Mutating a minibinder against a universal stress protein

The target was a universal stress protein from a Planctomycetales bacterium.

Target sequence: MIRKIDFNTLLVPIDFSENSKAAFAQAIGLVSGDNPVVILLHVIDSALPEFAETHDLGTREQIAQRMRERAGRLLTEYTEACPEGIEVDPIICEGRPFMEILQKADDFAVDAIVMSKVGRRGKVEELLFGSTAEKVLRGSTKPVLVLPSCD

Starting binder sequence: HSEPRLLVRVKIDGYTVEIYARDDEIYPELRDERGRLVKDVSEDYPNGLLREAFGPYFEVFMEIARDKARQ

Backbone model:
Amino acid sequence: MIRKIDFNTLLVPIDFSENSKAAFAQAIGLVSGDNPVVILLHVIDSALPEFAETHDLGTREQIAQRMRERAGRLLTEYTEACPEGIEVDPIICEGRPFMEILQKADDFAVDAIVMSKVGRRGKVEELLFGSTAEKVLRGSTKPVLVLPSCD
Amino acid sequence: HSEPRLLVRVKIDGYTVEIYARDDEIYPELRDERGRLVKDVSEDYPNGLLREAFGPYFEVFMEIARDKARQ
């Protein structure tokens, strides 16, 4: 007997782009079972507060705190839009996005990661970061659903 | 009192975007690869480059720059 894959707990990395918003909407439509959960994960790329400190815009800690406050306000929009019967759990952390995504997927024992194919991040000198989706795909031990751009 | 001062310089895609403070306000300037001021572009273009670079944190950086402009 072949059993259906059950998406009871899904992890959705959020960078607040239209593509990540579409990934969240898809995860809401996929999650099922008893007490379904969508974990919204935003990773503050630690390179950004470091960059700002290097340019004398404040201490790394002050800048990261402002970024955390901004991310919290943005995540509230997602959690307020959630349908009844689905728990949305917002999480903000700092680090390298792909590493934090992989670690959280393991820590929460998620059934899958749902993310956008396109993750054009901010590029101060284009060489700072590669594709987060590519690195997650290479390192994940969980199923990964990769959605196309919402062009 | 209106002597502009440089707050931050960012290299993006071969351009340099500089944010200046003047009269407690900020404004961007765009410089080419040789450091020459690119005239005849609206602020929308260097601000668009900054938005692409900083993503959801563009407003955070601009708020910080405005705070420094008042110091």
């Amino acid at each position: 007997m072949i059993r259906k894959i059950d998406f009871n707990t899904l992890l959705v990395p959020i960078d607040f782009s239209e593509n990540s918003k579409a990934a969240f909407a898809q995860a809401i439509g996929l999650v099922s079972g008893d007490n379904p959960v969508v974990i919204l994960l935003h990773v503050i790329d630690s390179a950004l507060p470091e960059f700002a400190e290097t340019h004398d815009l404040g201490t790394r800690e002050q800048i990261a705190q402002r970024m955390r406050e901004r991310a919290g306000r943005l995540l509230t929009e997602y959690t307020e839009a959630c349908p009844e019967g689905i728990e949305v759990d917002p999480i903000i952390c700092e680090g390298r996005p792909f590493m934090e995504i992989l670690q959280k997927a393991d820590d929460f024992a998620v059934d899958a990661i749902v993310m956008s194919k396109v993750g054009r991040r901010g590029k101060v000198e284009e060489l700072l970061f590669g594709s987060t989706a590519e690195k997650v795909l290479r390192g994940s031990t969980k199923p990964v659903l990769v959605l196309p751009s919402c062009d | 009192h209106s002597e502009p001062r440089l707050l931050v310089r960012v290299k993006i895609d071969g351009y340099t975007v500089e944010i200046y403070a003047r009269d407690d306000e900020i404004y961007p300037e765009l410089r080419d690869e040789r450091g020459r001021l690119v005239k005849d572009v609206s602020e929308d273009y260097p601000n668009g480059l900054l938005r692409e670079a900083f993503g959801p944190y563009f407003e955070v950086f601009m708020e910080i720059a405005r705070d420094k402009a008042r110091q």

Nothing was measured at the bench; all structures and effects on binding were computed predictions.

Design 1. With Ala53→Glu installed, the binder was predicted to be about equivalent to the starting one. Ala53, in the binder's first helix, had only grazed target Val124, whereas glutamate formed a salt bridge with target Arg121 and a backbone hydrogen bond to target Arg120. These polar contacts brought no clear benefit, and the starting sequence remained the current lead.

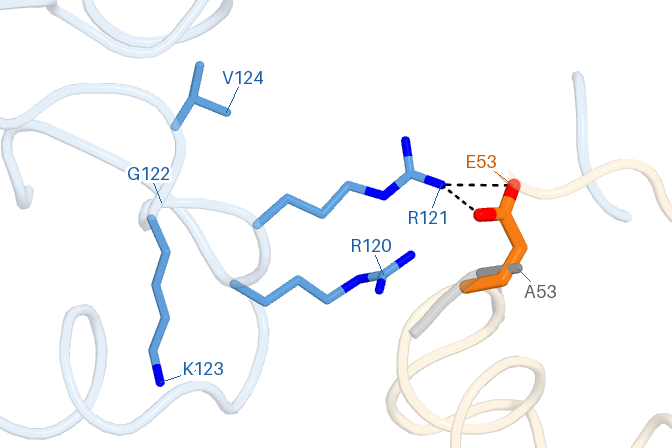
Ala53→Glu beside target residues Arg120 to Val124, with the old side chain gray, the new one orange and the target blue. Throughout, dashed lines are the polar contacts of just the one model drawn; some don't hold up in repeat predictions, and the text doesn't count them.

Design 2. In this binder, Glu52→Asp + Tyr57→Leu + Glu63→Asp sharply reduced predicted binding. The binder's loop residue Tyr57 had hydrogen-bonded to target His42 and rested against target Met67 and Arg70, while Glu52 had paired with target Arg120 and Glu63 had brushed target Arg66. The variant could not be placed reliably, so losing the tyrosine was only one possible cause.

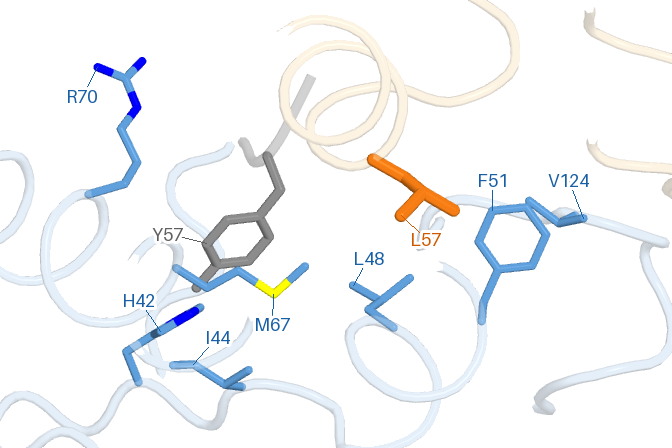
Tyr57→Leu overlaid on the earlier pose, near target His42, Met67 and Arg70.

Design 3. Computationally, the binder carrying Ala65→Phe bound more favorably than the current lead, and replaced it. Alanine, in the second helix, had made no lasting target contact. The larger ring reached target Leu57, probably helping to bury that hydrophobic side chain, and binder Glu63 also gained a salt bridge with target Arg66.

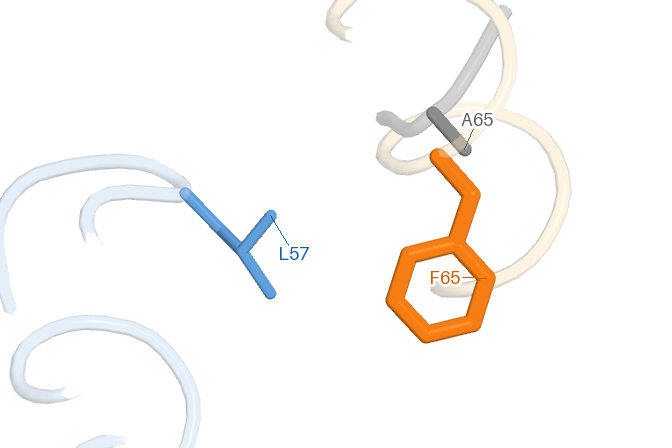
Ala65→Phe beside target Leu57.

Design 4. With Ala53→Arg + Phe54→Gln + Tyr57→Lys installed, the binder was expected to prove far inferior. Ala53 had been marginal, but Phe54 had covered target Leu48 and Phe51, and Tyr57 had engaged target His42, Met67 and Arg70. No dependable arrangement of the complex emerged. Trading aromatic rings for flexible polar chains plausibly cost packing, and added positive charge may have suited the target's arginines poorly.

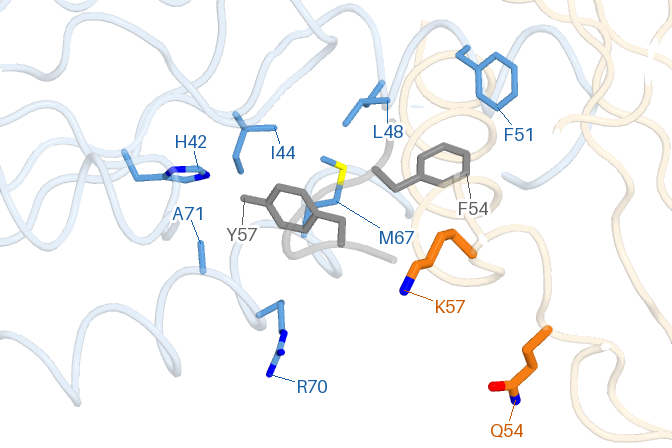
Tyr57→Lys + Phe54→Gln superimposed on the earlier pose, with target His42, Leu48, Phe51 and Met67.

Design 5. Gly55→Glu + Ile64→Val + Lys68→His greatly weakened this binder's modelled binding. Gly55 had skimmed target Arg120, and glutamate found no steady partner. Val64 kept isoleucine's contacts with target Leu57 and Ile63 but lost Arg66, while His68, like lysine, engaged target Leu57 and the Asp56 backbone. Reduced packing or the loss of a flexible loop glycine might have contributed.

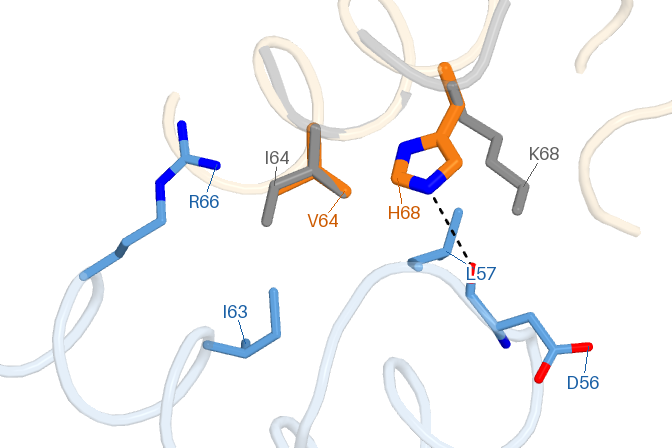
Ile64→Val + Lys68→His with target Asp56, Leu57, Ile63 and Arg66.

Design 6. Computationally, the binder carrying Lys68→Asn bound comparably to the current lead, which was retained. Near the end of the second helix, asparagine still lay against target Leu57, and the hydrogen bond moved from the backbone of target Asp56 to that of Leu57. One polar contact apparently substituted for the other.

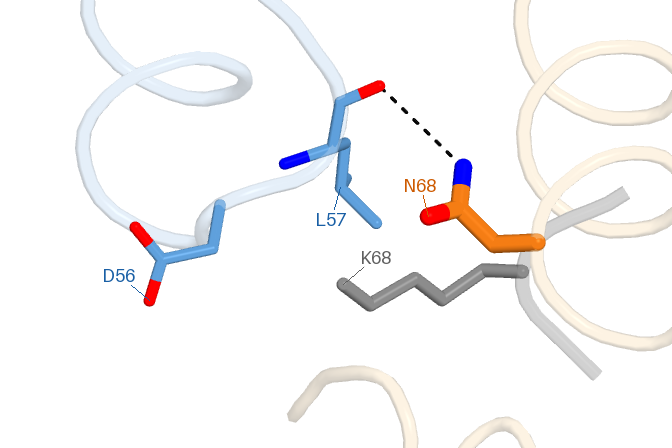
Lys68→Asn beside target Asp56 and Leu57.

Design 7. Installing Pro56→Thr + Tyr57→His + Phe61→Met gave a binder predicted to be inferior. Thr56 hydrogen-bonded to the backbone of target Asp15, replacing proline's contacts with target Phe16, Arg70 and Arg120. His57 exchanged target His42 and Arg70 for Ile44 and Leu48, and Met61 lost target Leu48. New packing by binder Glu59 and Val60 evidently did not compensate.

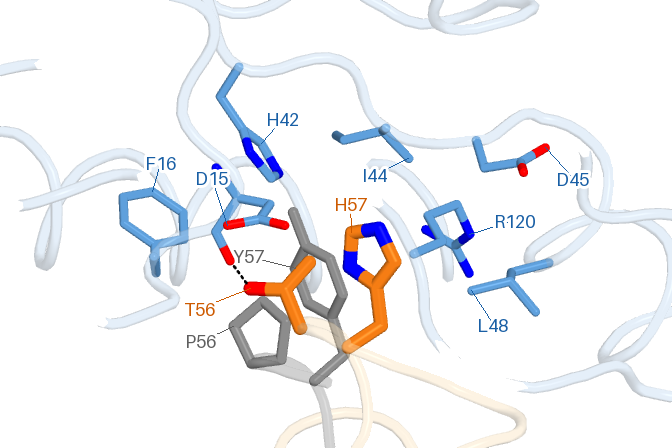
Tyr57→His + Pro56→Thr among target Asp15, Phe16, His42, Ile44 and Leu48.

Design 8. In this binder, Val8→Ala boosted predicted binding, and the mutation joined Phe65 in the current lead. Valine, on the first strand, had touched target Phe51 and His55; alanine kept only His55. Losing a contact did not itself explain the gain, though a smaller side chain may have let the surfaces settle together more comfortably.

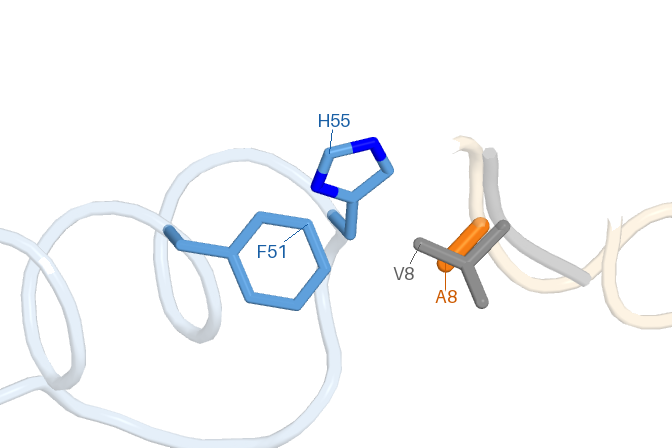
Val8→Ala facing target Phe51 and His55.

Design 9. Computationally, the binder carrying Glu52→Asp + Pro56→Glu + Phe61→Tyr bound far less favorably than the current lead. Asp52 lost glutamate's links to target Arg120 and Lys123. Glu56 added contact with target Leu74 and a salt bridge to target Arg70, while Tyr61 reached target Ala52 and hydrogen-bonded to the target's Leu48 backbone. The lost links, a looser loop or a hydroxyl in hydrophobic surroundings could have outweighed these additions.

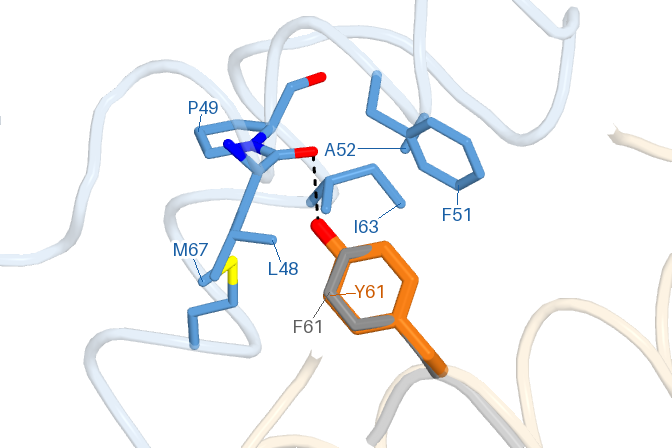
Phe61→Tyr among target Leu48, Phe51, Ala52 and Met67.

Design 10. With Asp13→Trp + Pro56→Glu + Tyr57→Phe in place, the binder was expected to be weaker. Trp13 forfeited a loop salt bridge to target Lys123, and Glu56 again paired with target Arg70. Phe57 preserved tyrosine's packing and added target Ala71, but lacked the hydroxyl for hydrogen bonding to target His42. The decline could not be assigned to any single mutation.

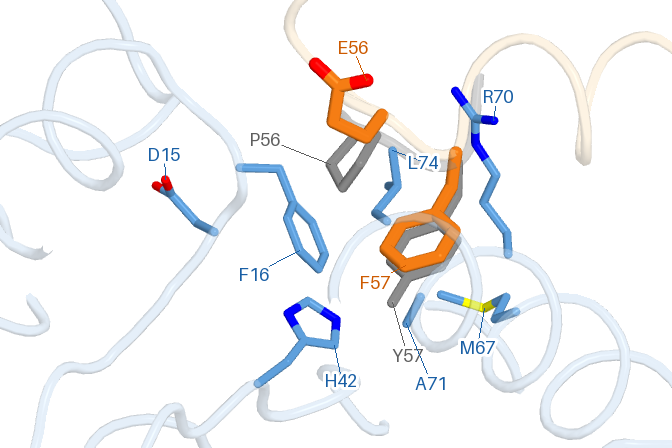
Tyr57→Phe + Pro56→Glu with target Phe16, His42, Met67 and Arg70.

Design 11. In this binder, Ile12→Val did not appreciably alter predicted binding and was not kept. Both side chains, on the first strand, only brushed target Lys123, so shortening the residue probably removed little from the interface.

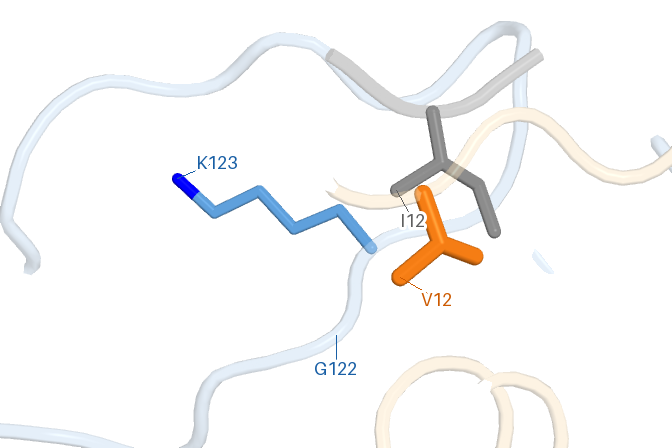
Ile12→Val near target Gly122 and Lys123.

Design 12. Computationally, the binder carrying Tyr27→Phe bound much like the current lead, which stood. Neither ring at this third-strand position made sustained contact with the target, consistent with the hydroxyl being dispensable.

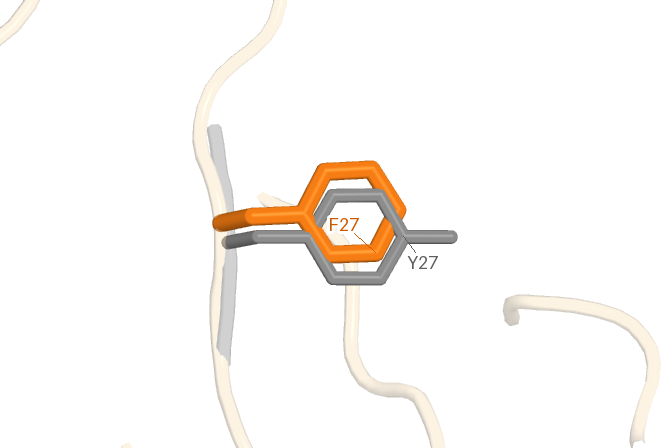
Tyr27→Phe, with no target residue near enough to draw.

Design 13. With Asp13→Leu + Glu52→Ala + Phe65→Leu installed, the binder was predicted to prove much poorer. Both acidic residues had formed salt bridges with target Lys123, which their nonpolar replacements could not make. Leu65 still met target Leu57, but binder Phe54 lost target Phe51 and binder Phe61 lost target Met67. Both charge pairing and central packing therefore seemed to suffer.

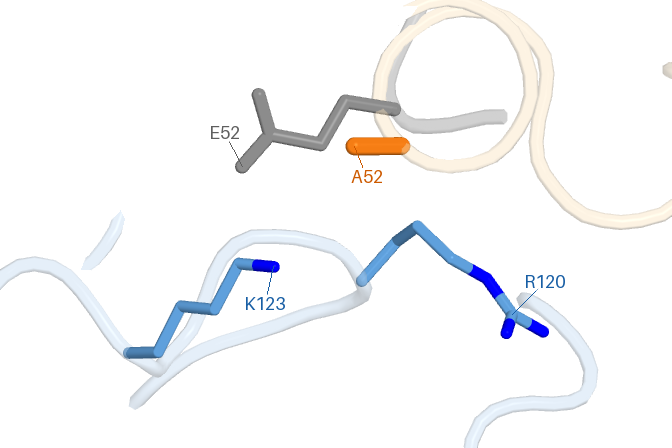
Glu52→Ala beside target Arg120 and Lys123.

Design 14. Lys68→His left this binder's modelled binding essentially unchanged, and lysine stayed. Histidine remained against target Leu57 but gave up the hydrogen bond and salt bridge to target Asp56, suggesting that those contributed little. It also made the other mutations likelier causes of the drop in design 5, although that had involved an earlier lead.

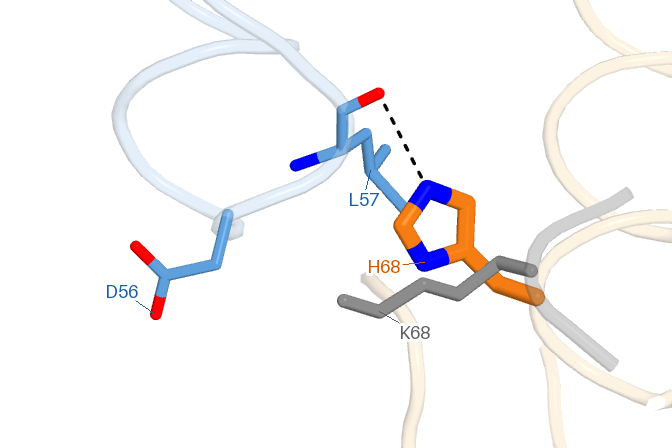
Lys68→His next to target Asp56 and Leu57.

Design 15. Computationally, the binder carrying Tyr57→Ala bound unfavorably compared with the current lead. Alanine retained target Met67 but lost target His42 and Arg70, including the hydrogen bond. Other contacts shifted too: binder Pro56 reached target His42, while binder Phe61 lost target Met67. This single mutation showed the tyrosine's value in the predictions, without separating the ring's contribution from the hydroxyl's.

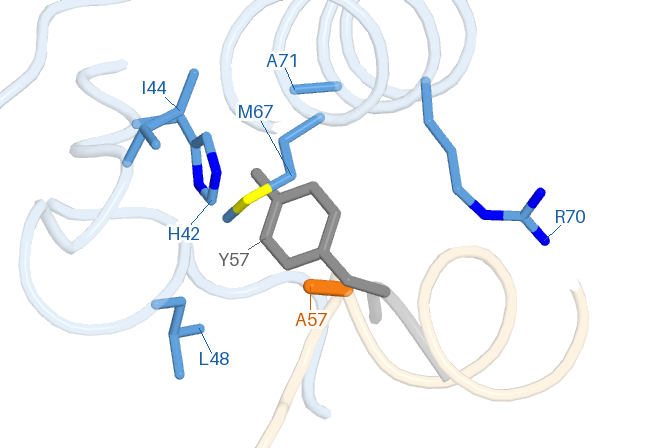
Tyr57→Ala among target His42, Met67 and Arg70.

Design 16. With Gly55→Tyr installed, the binder was expected to be roughly equivalent, and glycine was retained. Where glycine had scarcely reached target Arg120, tyrosine lay against it and target Phe16, hydrogen-bonding to the latter's backbone. Binder Glu52 and Pro56 also gained contacts, but binder Tyr57 lost its packing against target His42, perhaps cancelling the benefit.

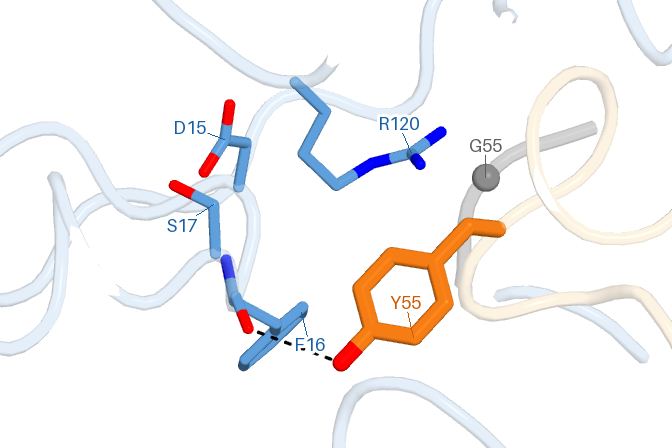
Gly55→Tyr near target Phe16 and Arg120.

Design 17. In this binder, Ala8→Leu reduced predicted binding. Leucine kept target His55 and added target Phe51, while binder Phe61 shifted from target Phe51 to Leu57 and binder Lys68 lost its salt bridge. Like valine, leucine touched that target ring yet fared worse than alanine, suggesting that bulk here crowded the interface.

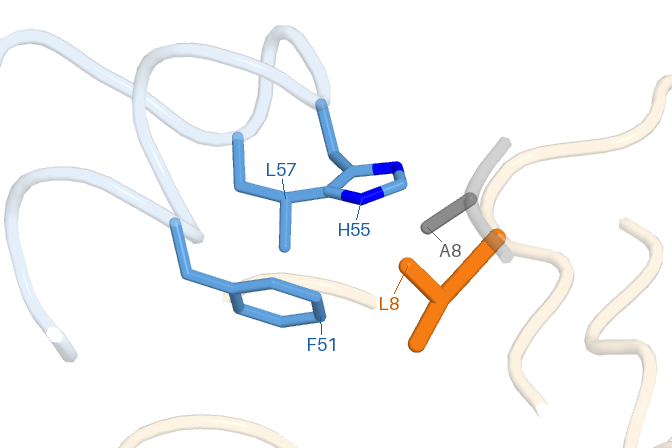
Ala8→Leu facing target Phe51, His55 and Leu57.

Design 18. Computationally, the binder carrying Leu7→Phe bound far more weakly than the current lead. This first-strand leucine had only skirted target His55 and Leu57, and phenylalanine merely grazed the former. The contacts did not explain so large a loss.

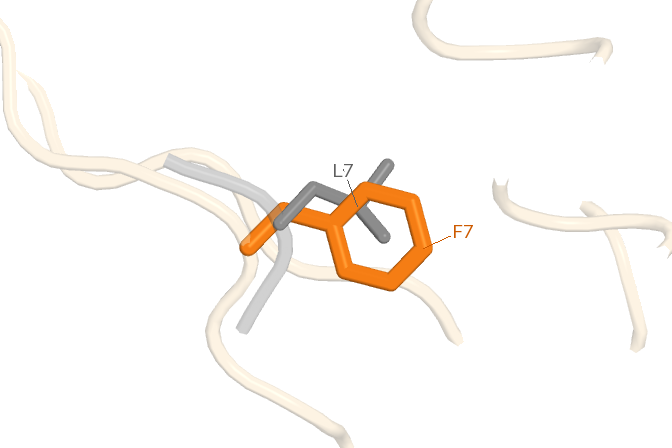
Leu7→Phe, with no target residue within drawing distance.

Design 19. With Ile12→Val + Glu33→Ala + Asp67→Glu installed, the binder was predicted to prove superior and became the current lead. Neither Val12 nor the loop residue Ala33 made steady target contact. In the second helix, Glu67 formed a salt bridge with target Arg66, which the shorter aspartate had hardly reached in the preceding lead. That extra reach was a plausible explanation, but only Ile12→Val had been tried alone, with little effect, so the credit remained unresolved.

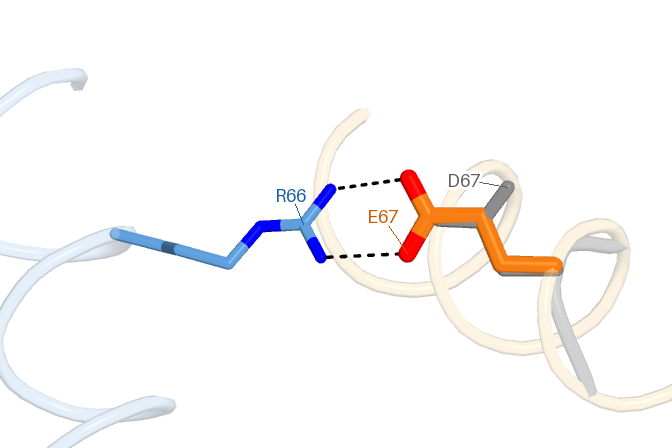
Asp67→Glu beside target Arg66.

The best design overall was design 19, which carried Val8→Ala + Ile12→Val + Glu33→Ala + Ala65→Phe + Asp67→Glu. It was predicted to bind far better than the starting binder, with a confidently modelled interface.

Final binder sequence: HSEPRLLARVKVDGYTVEIYARDDEIYPELRDARGRLVKDVSEDYPNGLLREAFGPYFEVFMEIFREKARQ

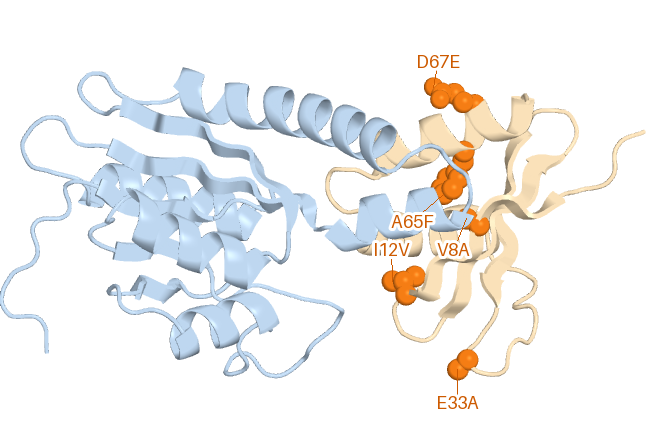
The final complex, with the target pale blue, the binder pale orange and side chains that differ from the start shown as orange spheres.

Against this target, the predictions favored an aromatic, hydrophobic center. Binder Phe54 and Phe61 covered target Leu48 and Phe51, with Val10 also meeting that target ring and Phe61 extending to target Met67. Binder Ile64 and Phe65 surrounded target Leu57, and the loop pair Pro56 and Tyr57 engaged target Phe16, His42 and Arg70. Single mutations gave the clearest support to tyrosine at binder position 57, a large hydrophobic side chain at 65 and a small one at 8; the case for the others rested on contacts and combined mutations.

Around that center, the favored design placed glutamates at binder positions 63 and 67 opposite target Arg66, while position 68 tolerated lysine, asparagine or histidine. The predictions disfavored bulk at binder position 8, phenylalanine at 7, and every combination that replaced Glu52, Pro56 or Tyr57. They did not consistently reward extra contacts, so each new interaction had to be weighed against whatever it disturbed.